The starting design is an antibody Fv modelled against a largely helical surface of enzyme I (PtsI) of the phosphotransferase system from Pelosinus. The target sequence may represent a single domain of that protein.

Target sequence: MKSDGLAGGDGITIASGSIMSQNAKEKNRFLAAQQAAEAEITILQQLNGKDSEAEVLAVYKELVSARSLSNSIVTFINQNFASAETAVEHTVDEIISMLILLENDYMLQRAVNIEEIGNRLLHHLQRPES

Starting design: VH: QVQLQQSGAELSKPGASVKMSCKASGYTFTNFMMHWIKQRPGQGLEWIGYINPARGSTEYNQNFKDKATLTADKSSSTAYMELSSLTSEDSAVYYCARDNLGLDYWGQGTTLTVSS VL: DIQLTQSPSSLAVSAGDNVTMSCKSSQSLLLPKNFLELLAWYQQKPGQSPKLLIYWASSRYSGVPDRFTGSGSGTDFTLTISRVQVEDLAIYYCHQSFSGHTFGGGTKLEIK

A model of the two together, with the target as the first chain:
Amino acid sequence: MKSDGLAGGDGITIASGSIMSQNAKEKNRFLAAQQAAEAEITILQQLNGKDSEAEVLAVYKELVSARSLSNSIVTFINQNFASAETAVEHTVDEIISMLILLENDYMLQRAVNIEEIGNRLLHHLQRPES
Amino acid sequence: QVQLQQSGAELSKPGASVKMSCKASGYTFTNFMMHWIKQRPGQGLEWIGYINPARGSTEYNQNFKDKATLTADKSSSTAYMELSSLTSEDSAVYYCARDNLGLDYWGQGTTLTVSS
Amino acid sequence: DIQLTQSPSSLAVSAGDNVTMSCKSSQSLLLPKNFLELLAWYQQKPGQSPKLLIYWASSRYSGVPDRFTGSGSGTDFTLTISRVQVEDLAIYYCHQSFSGHTFGGGTKLEIK
Repeated sequence: MKSDGLAGGDGITIASGSIMSQNAKEKNRFLAAQQAAEAEITILQQLNGKDSEAEVLAVYKELVSARSLSNSIVTFINQNFASAETAVEHTVDEIISMLILLENDYMLQRAVNIEEIGNRLLHHLQRPES
Repeated sequence: QVQLQQSGAELSKPGASVKMSCKASGYTFTNFMMHWIKQRPGQGLEWIGYINPARGSTEYNQNFKDKATLTADKSSSTAYMELSSLTSEDSAVYYCARDNLGLDYWGQGTTLTVSS
Repeated sequence: DIQLTQSPSSLAVSAGDNVTMSCKSSQSLLLPKNFLELLAWYQQKPGQSPKLLIYWASSRYSGVPDRFTGSGSGTDFTLTISRVQVEDLAIYYCHQSFSGHTFGGGTKLEIK
């Protein structure tokens, strides 16, 4: 247990420990949303069985849990002191923008896939349960 | 279960055209791109192109733009490839393959032999 | 056009060995922010259609044994097969989907 003499600096964020704690908090919010989205997709796969919906959901499951996506979002949080929401939006939008510039149906379909996982992550960041 | 059933072997003469089919079942045909791949005997895989079955749009390998034509029939869940102005260089096995997490399901292949 | 160069063109090993094969791309296959590498690996056994092993450079397709490992980034990619089995006799192809679509020339694996 930390026995610090921190007096209530309510609403005040000081560099050092407070900023690092906020980045860790936002990282944990993102990781929790990622796990929740993956779990939700897994349940939807089970409900849809072997039909084409389940196979599209397999793509979303792999994208939302991709380690490279997690690393990019966490890096953005740490480097920019960003909220999890902002980090997800920025990362997803940058990838989508590059895919759209290629101007073919193959890459547009990939962009739709990535947009969908972004929306699922944001949903879990902004709504604990309705 | 996902299956891609391709049409049977073809024997053709130089200068003719041939149209082969790839019937999809076990999934929603219009949700996934369909690719076509060529493999000459004893050689590697060569990408021909893909079709978006929902829109009918295509992308071709430049080497095949004047050789192959890809179409799809949504009502029968069938993709087609027509090869024109056949030469002996067109003798190969031709595969259709569904694009999802990579080319995850492949047809059994259609063998085309072009001989005089 | 993106070219994929595979090496070696062939190799022969004993069952139980570990093997490594290379795929080199003429251009980077990495989406921005190191998001995804658009490279896949396929196995083609004699007389069969190709089968997907690895997608996005390192993700193992469903049902593929964990002895198959994809790695690499940018332009240099590797398929490693640990504890090679007799049934792994095949030609292995890499494939890129970043710009156009290209297959490498293949690496033939023989088991003694």

All structures and outcomes here are computed rather than measured, with each change in binding judged by how a prediction rates that variant's interface. Residues are numbered sequentially along each chain, not by an antibody scheme.

The heavy chain supplies much of the polar recognition. Its R98 forms a salt bridge with target E55, while its R55 and S57 meet target D105 through a salt bridge and a hydrogen bond, respectively. Target Y106 sits among heavy-chain Y50 and D99 and light-chain S97 and H101. Target E62 is surrounded by heavy-chain L101 and light-chain Y55 and W56. From CDR-L1, light-chain F35 reaches a hydrophobic patch made of target L63, L69, I95 and I114, and light-chain K33 pairs with target E94. Each mutant is compared with its parent, the best design up to that point.

Heavy-chain Y50H, in CDR-H2, ranks lower than the starting design. The tyrosine lies against target Y106 and hydrogen-bonds to its backbone, whereas histidine only grazes that residue. The smaller, more polar ring probably covers Y106 less well. Heavy-chain D104 also comes close to target E55, bringing like charges together. The starting design remains the parent.

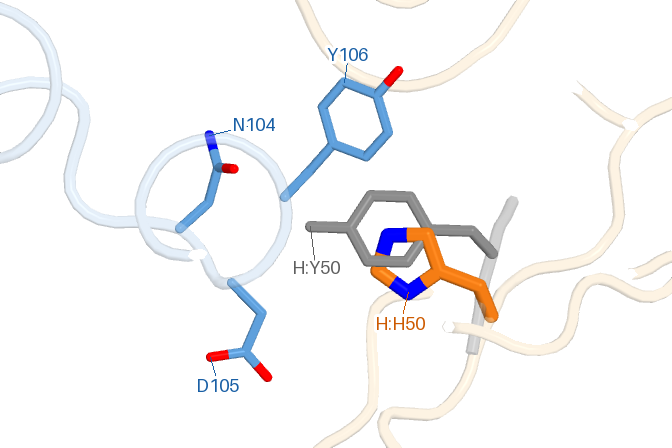
Heavy-chain Y50H, with the old side chain in gray, the new one in orange, and target N104, D105 and Y106 in blue. The close-ups each come from a single predicted structure, whose polar contacts are dashed; a bond that most other predictions lack is treated as absent in the text.

Heavy-chain R98K, in CDR-H3, is predicted to be advantageous. Lysine keeps the salt bridge to target E55 and also rests against that residue. Around it, heavy-chain V2 and F32 gain contact with E55 and heavy-chain N100 gains a hydrogen bond to it, although light-chain K33 loses its backbone hydrogen bond to target S72. A slimmer cation may let its neighbours close in on the glutamate. R98K is carried forward.

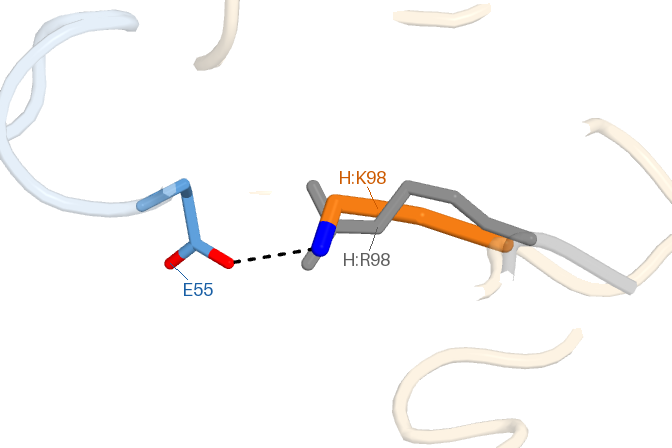
Heavy-chain R98K beside target E55.

Heavy-chain L101K + light-chain S97T ranks about level with the parent. In CDR-H3, the leucine's contact with target E62 becomes a lysine salt bridge, with added contact to target V59. In CDR-L3, threonine meets target Y106 as serine does. Light-chain K33 regains its bond to target S72, but heavy-chain N100 loses its backbone hydrogen bond to target R110, and heavy-chain V2 and K98 fit less closely around target E55. Gains and losses may cancel, though neither mutation is tested alone. The pair is not kept.

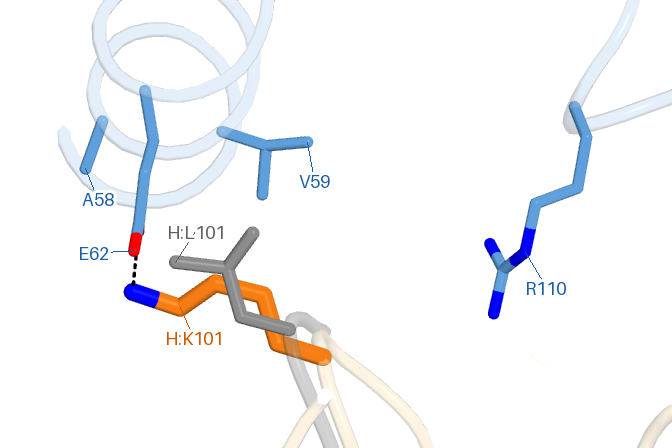
Heavy-chain L101K with target A58, V59, E62 and R110.

For heavy-chain S57V, in CDR-H2, the predicted effect is strongly negative. Serine hydrogen-bonds to target D105, while valine can only lean against it. Farther away, heavy-chain V2 and K98 lose their close fit to target E55, and heavy-chain F32 loses contact with target V56. New hydrophobic contacts with target L63, I95 and M98 evidently do not compensate. The cost may come from this wider rearrangement more than from the missing hydroxyl itself. The parent is unchanged.

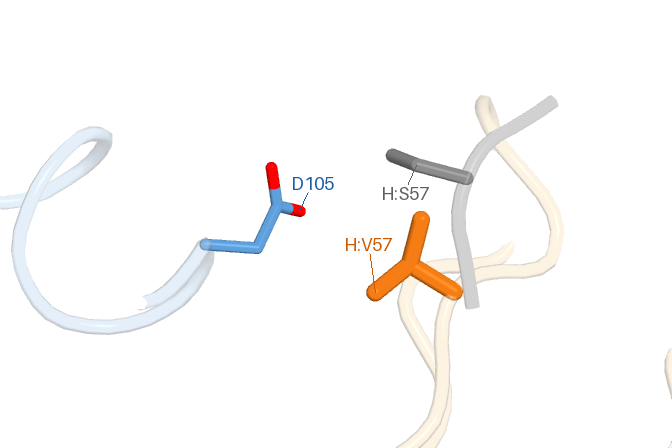
Heavy-chain S57V next to target D105.

Heavy-chain S57V + light-chain F98L ranks higher than the same parent. Valine again trades the hydrogen bond to target D105 for simple contact, and light-chain position 98, in CDR-L3, only brushes target M107 as either phenylalanine or leucine. This time the contacts around target E55 and V56 survive, while light-chain F35 loses touch with target L69. Comparison with S57V alone shows that F98L reverses the outcome when valine is present, but its own contacts do not explain why, and its effect without valine is unknown. Both mutations enter the parent.

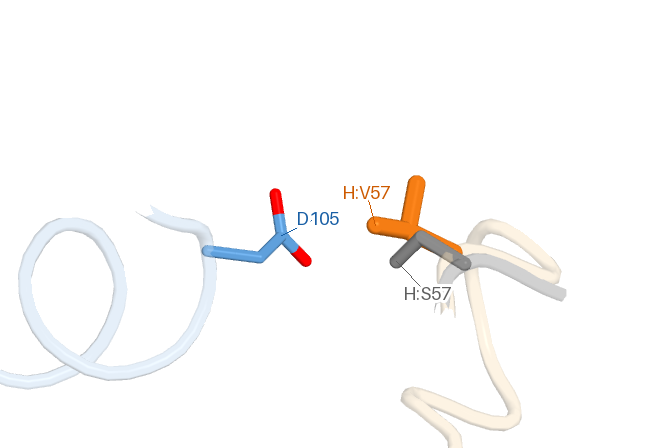
Heavy-chain S57V in the double mutant, shown with target D105.

Heavy-chain N100G, in CDR-H3, has a positive predicted effect. Asparagine hydrogen-bonds to the side chain and backbone of target E55 and, through its own backbone, to target R110. Glycine gives up these bonds and makes only glancing contact with target V59 and R110, while the adjacent heavy-chain L101 settles against V59. Less bulk or greater backbone freedom plausibly lets the loop seat better, which can be worth more than hydrogen bonds that must compete with water. N100G is retained.

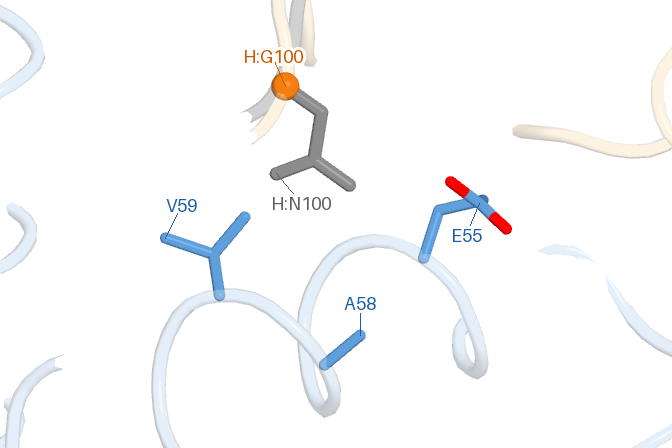
Heavy-chain N100G with target E55, A58 and V59.

Heavy-chain G100L ranks far lower than the glycine parent. Where glycine hardly reaches the target, leucine presses against target V59 and restores the backbone hydrogen bond to target R110. Light-chain Y55 gains contact with target E62, and heavy-chain V2 loses contact with target E55. These contacts alone do not account for so large a drop. Since glycine outranks both asparagine and leucine, a side chain here probably crowds or strains the loop. Glycine stays.

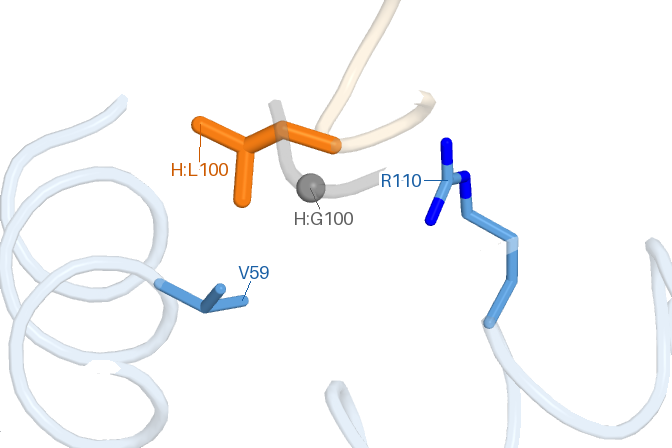
Heavy-chain G100L alongside target V59 and R110.

Heavy-chain L101P, one position along CDR-H3, is predicted to be damaging. Leucine lies across target V59 and E62, but proline retains only a faint contact with V59. Its ring has less reach and restricts the backbone, either of which could spoil the fit to this helix. The parent keeps its leucine.

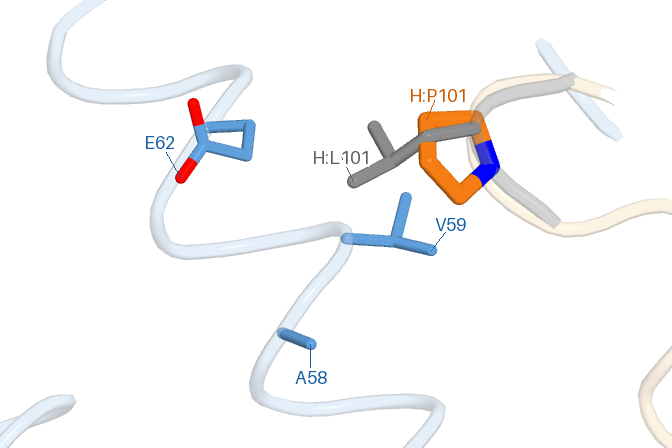
Heavy-chain L101P with target A58, V59 and E62.

Light-chain S97F, in CDR-L3, ranks below the parent. Both serine and phenylalanine contact target Y106, and nothing changes elsewhere, so the contacts offer no clear explanation. The space around Y106 may be too limited for another aromatic ring, which would fit the earlier tolerance of the smaller threonine within a double mutant. Serine is kept.

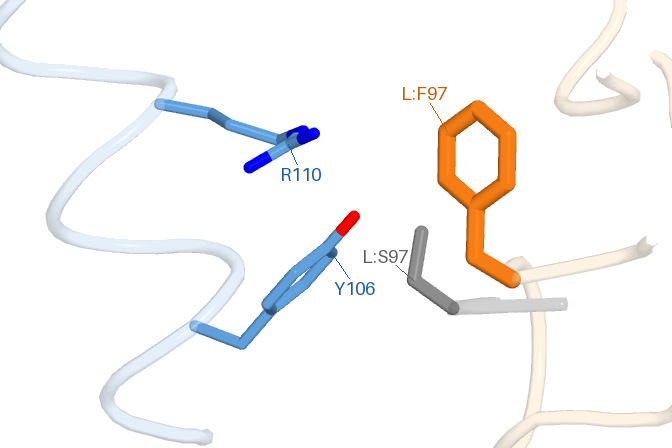
Light-chain S97F near target Y106 and R110.

Heavy-chain K98R, a return to the starting residue, has a negative predicted effect. Arginine maintains the salt bridge to target E55 but lacks lysine's additional close contact with it. The exchange now favors lysine in both directions and in different backgrounds, suggesting that shape matters here as well as charge. Lysine remains in the parent.

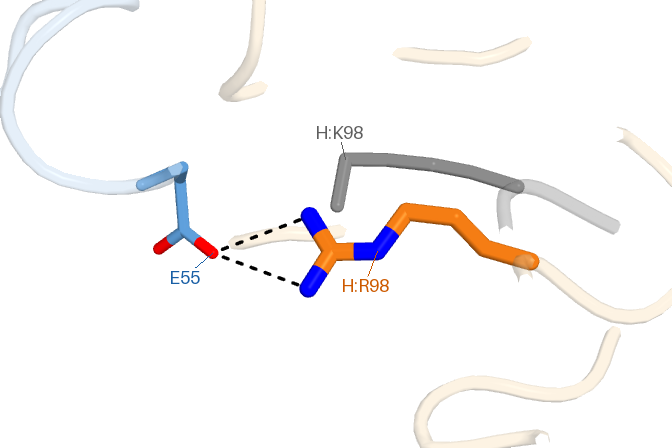
Heavy-chain K98R beside target E55.

Heavy-chain K98R + G100L is predicted to be severely damaging. The salt bridge to target E55 disappears, leaving arginine with no consistent partner on the target. Leucine again meets target V59 and bonds through its backbone to target R110. Heavy-chain N31 and F32 lose contact with target V56, and F32 with E55 too, while the light chain gains contacts with target E62, A66 and S72. This looks like a shift that loosens the heavy chain's hold. Each mutation also ranks lower alone, and neither is adopted.

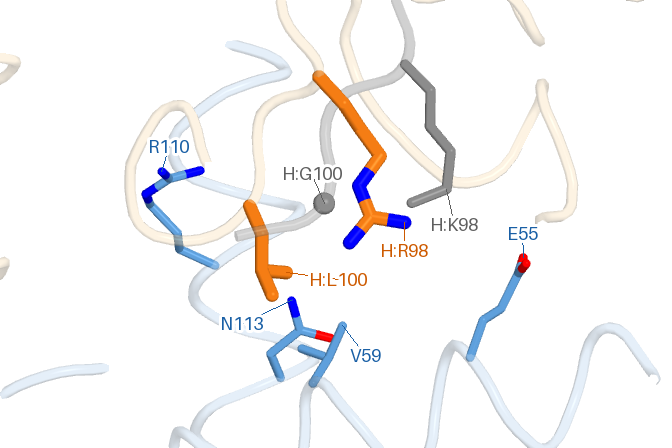
Heavy-chain K98R + G100L with target E55, V59, R110 and N113.

With light-chain W56I, in CDR-L2, the design ranks lower. Tryptophan covers target E62 and L63, whereas isoleucine merely skims target A66. The neighbouring light-chain Y55 gains contact with E62, but that apparently cannot replace the broad face of the indole ring. Tryptophan is retained.

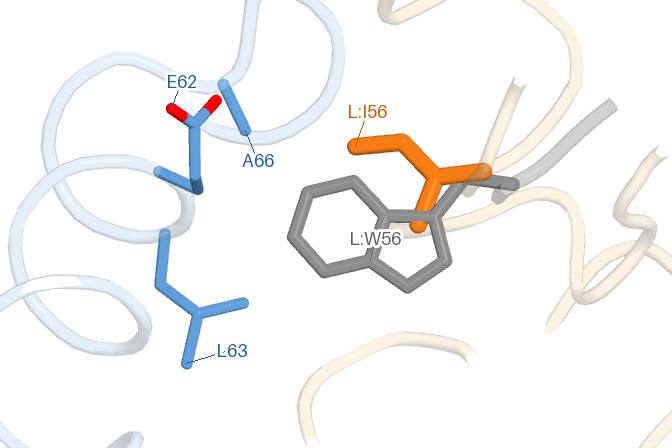
Light-chain W56I with target E62, L63 and A66.

Heavy-chain Y50L ranks above the parent. Leucine gives up tyrosine's hydrogen bond to the backbone of target Y106 but stays in close contact with that residue. Histidine, tried in the starting design, loses the bond and most of the contact. Together these results suggest that nonpolar contact with Y106 matters more than the hydrogen bond, although the contacts do not show why leucine surpasses tyrosine. This mutant becomes the parent.

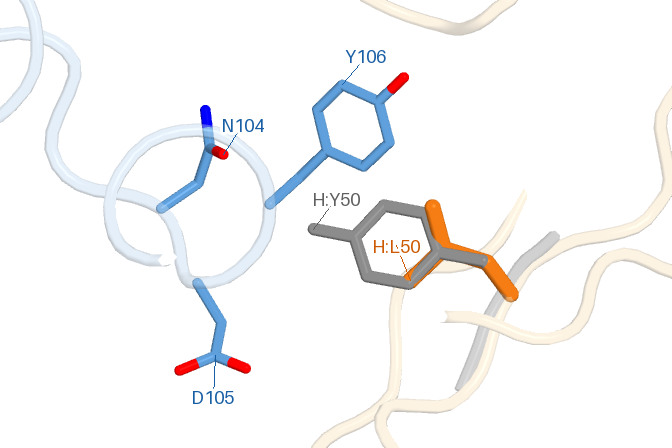
Heavy-chain Y50L with target N104, D105 and Y106.

For light-chain P32S + Y55F, the predicted effect is negative. In CDR-L1, proline's contact with target M98 gives way to a serine contact with target E94. At framework position 55, phenylalanine sits against target E62 and A66 but lacks the hydroxyl that bonds to E62. Heavy-chain D99 also loses its hydrogen bond and contact with target Y106, and light-chain K33 fits less closely against E94. New heavy-chain interactions with target V59, L63 and R110 seem insufficient to offset this. The loss cannot be assigned to either mutation, and the parent stands.

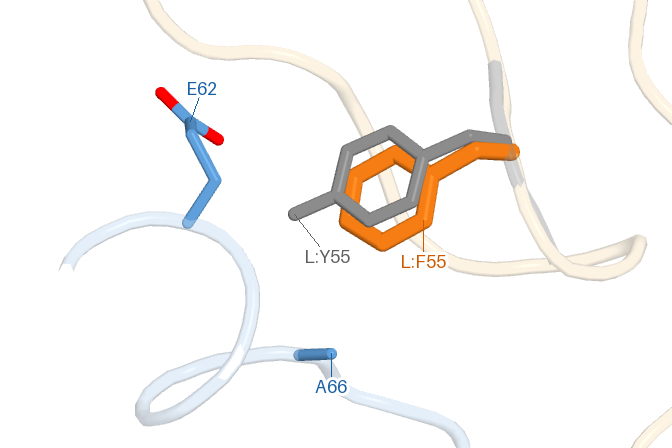
Light-chain Y55F with target E62 and A66, the old binder superimposed on the new pose.

The best design overall carries heavy-chain Y50L + S57V + R98K + N100G and light-chain F98L. It ranks far higher than the starting design, and its interface is predicted with confidence.

Final design: VH: QVQLQQSGAELSKPGASVKMSCKASGYTFTNFMMHWIKQRPGQGLEWIGLINPARGVTEYNQNFKDKATLTADKSSSTAYMELSSLTSEDSAVYYCAKDGLGLDYWGQGTTLTVSS VL: DIQLTQSPSSLAVSAGDNVTMSCKSSQSLLLPKNFLELLAWYQQKPGQSPKLLIYWASSRYSGVPDRFTGSGSGTDFTLTISRVQVEDLAIYYCHQSLSGHTFGGGTKLEIK

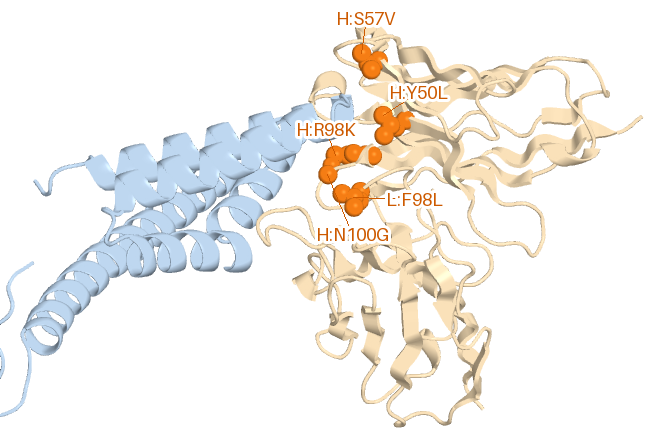
The whole final complex, with the target in pale blue, the binder in pale orange and the side chains that differ from the start as orange spheres.

The predictions favor a binder that pairs with the target's acidic residues while covering the nonpolar surface beside them. At target E55, they prefer lysine to arginine at heavy-chain 98, with heavy-chain V2, Y27 and F32 gathered around. Along target V59, E62 and L63, they favor glycine at heavy-chain 100, a side chain with leucine's reach at heavy-chain 101 and the broad ring of light-chain W56, with light-chain Y55 hydrogen-bonding to E62. Target Y106 is best served by leucine at heavy-chain 50 and a small residue at light-chain 97, alongside heavy-chain D99 and light-chain H101. Salt bridges from heavy-chain R55 to target D105 and from light-chain K33 to target E94 appear in both the starting and final models, as does the hydrophobic contact of light-chain F35, though none of these residues is tested by mutation.

The predictions disfavor bulk at heavy-chain 100 or light-chain 97, proline at heavy-chain 101, histidine at heavy-chain 50, isoleucine at light-chain 56 and the light-chain P32S + Y55F pair. Heavy-chain V57 is favored only in the company of light-chain L98, so the two are best kept together.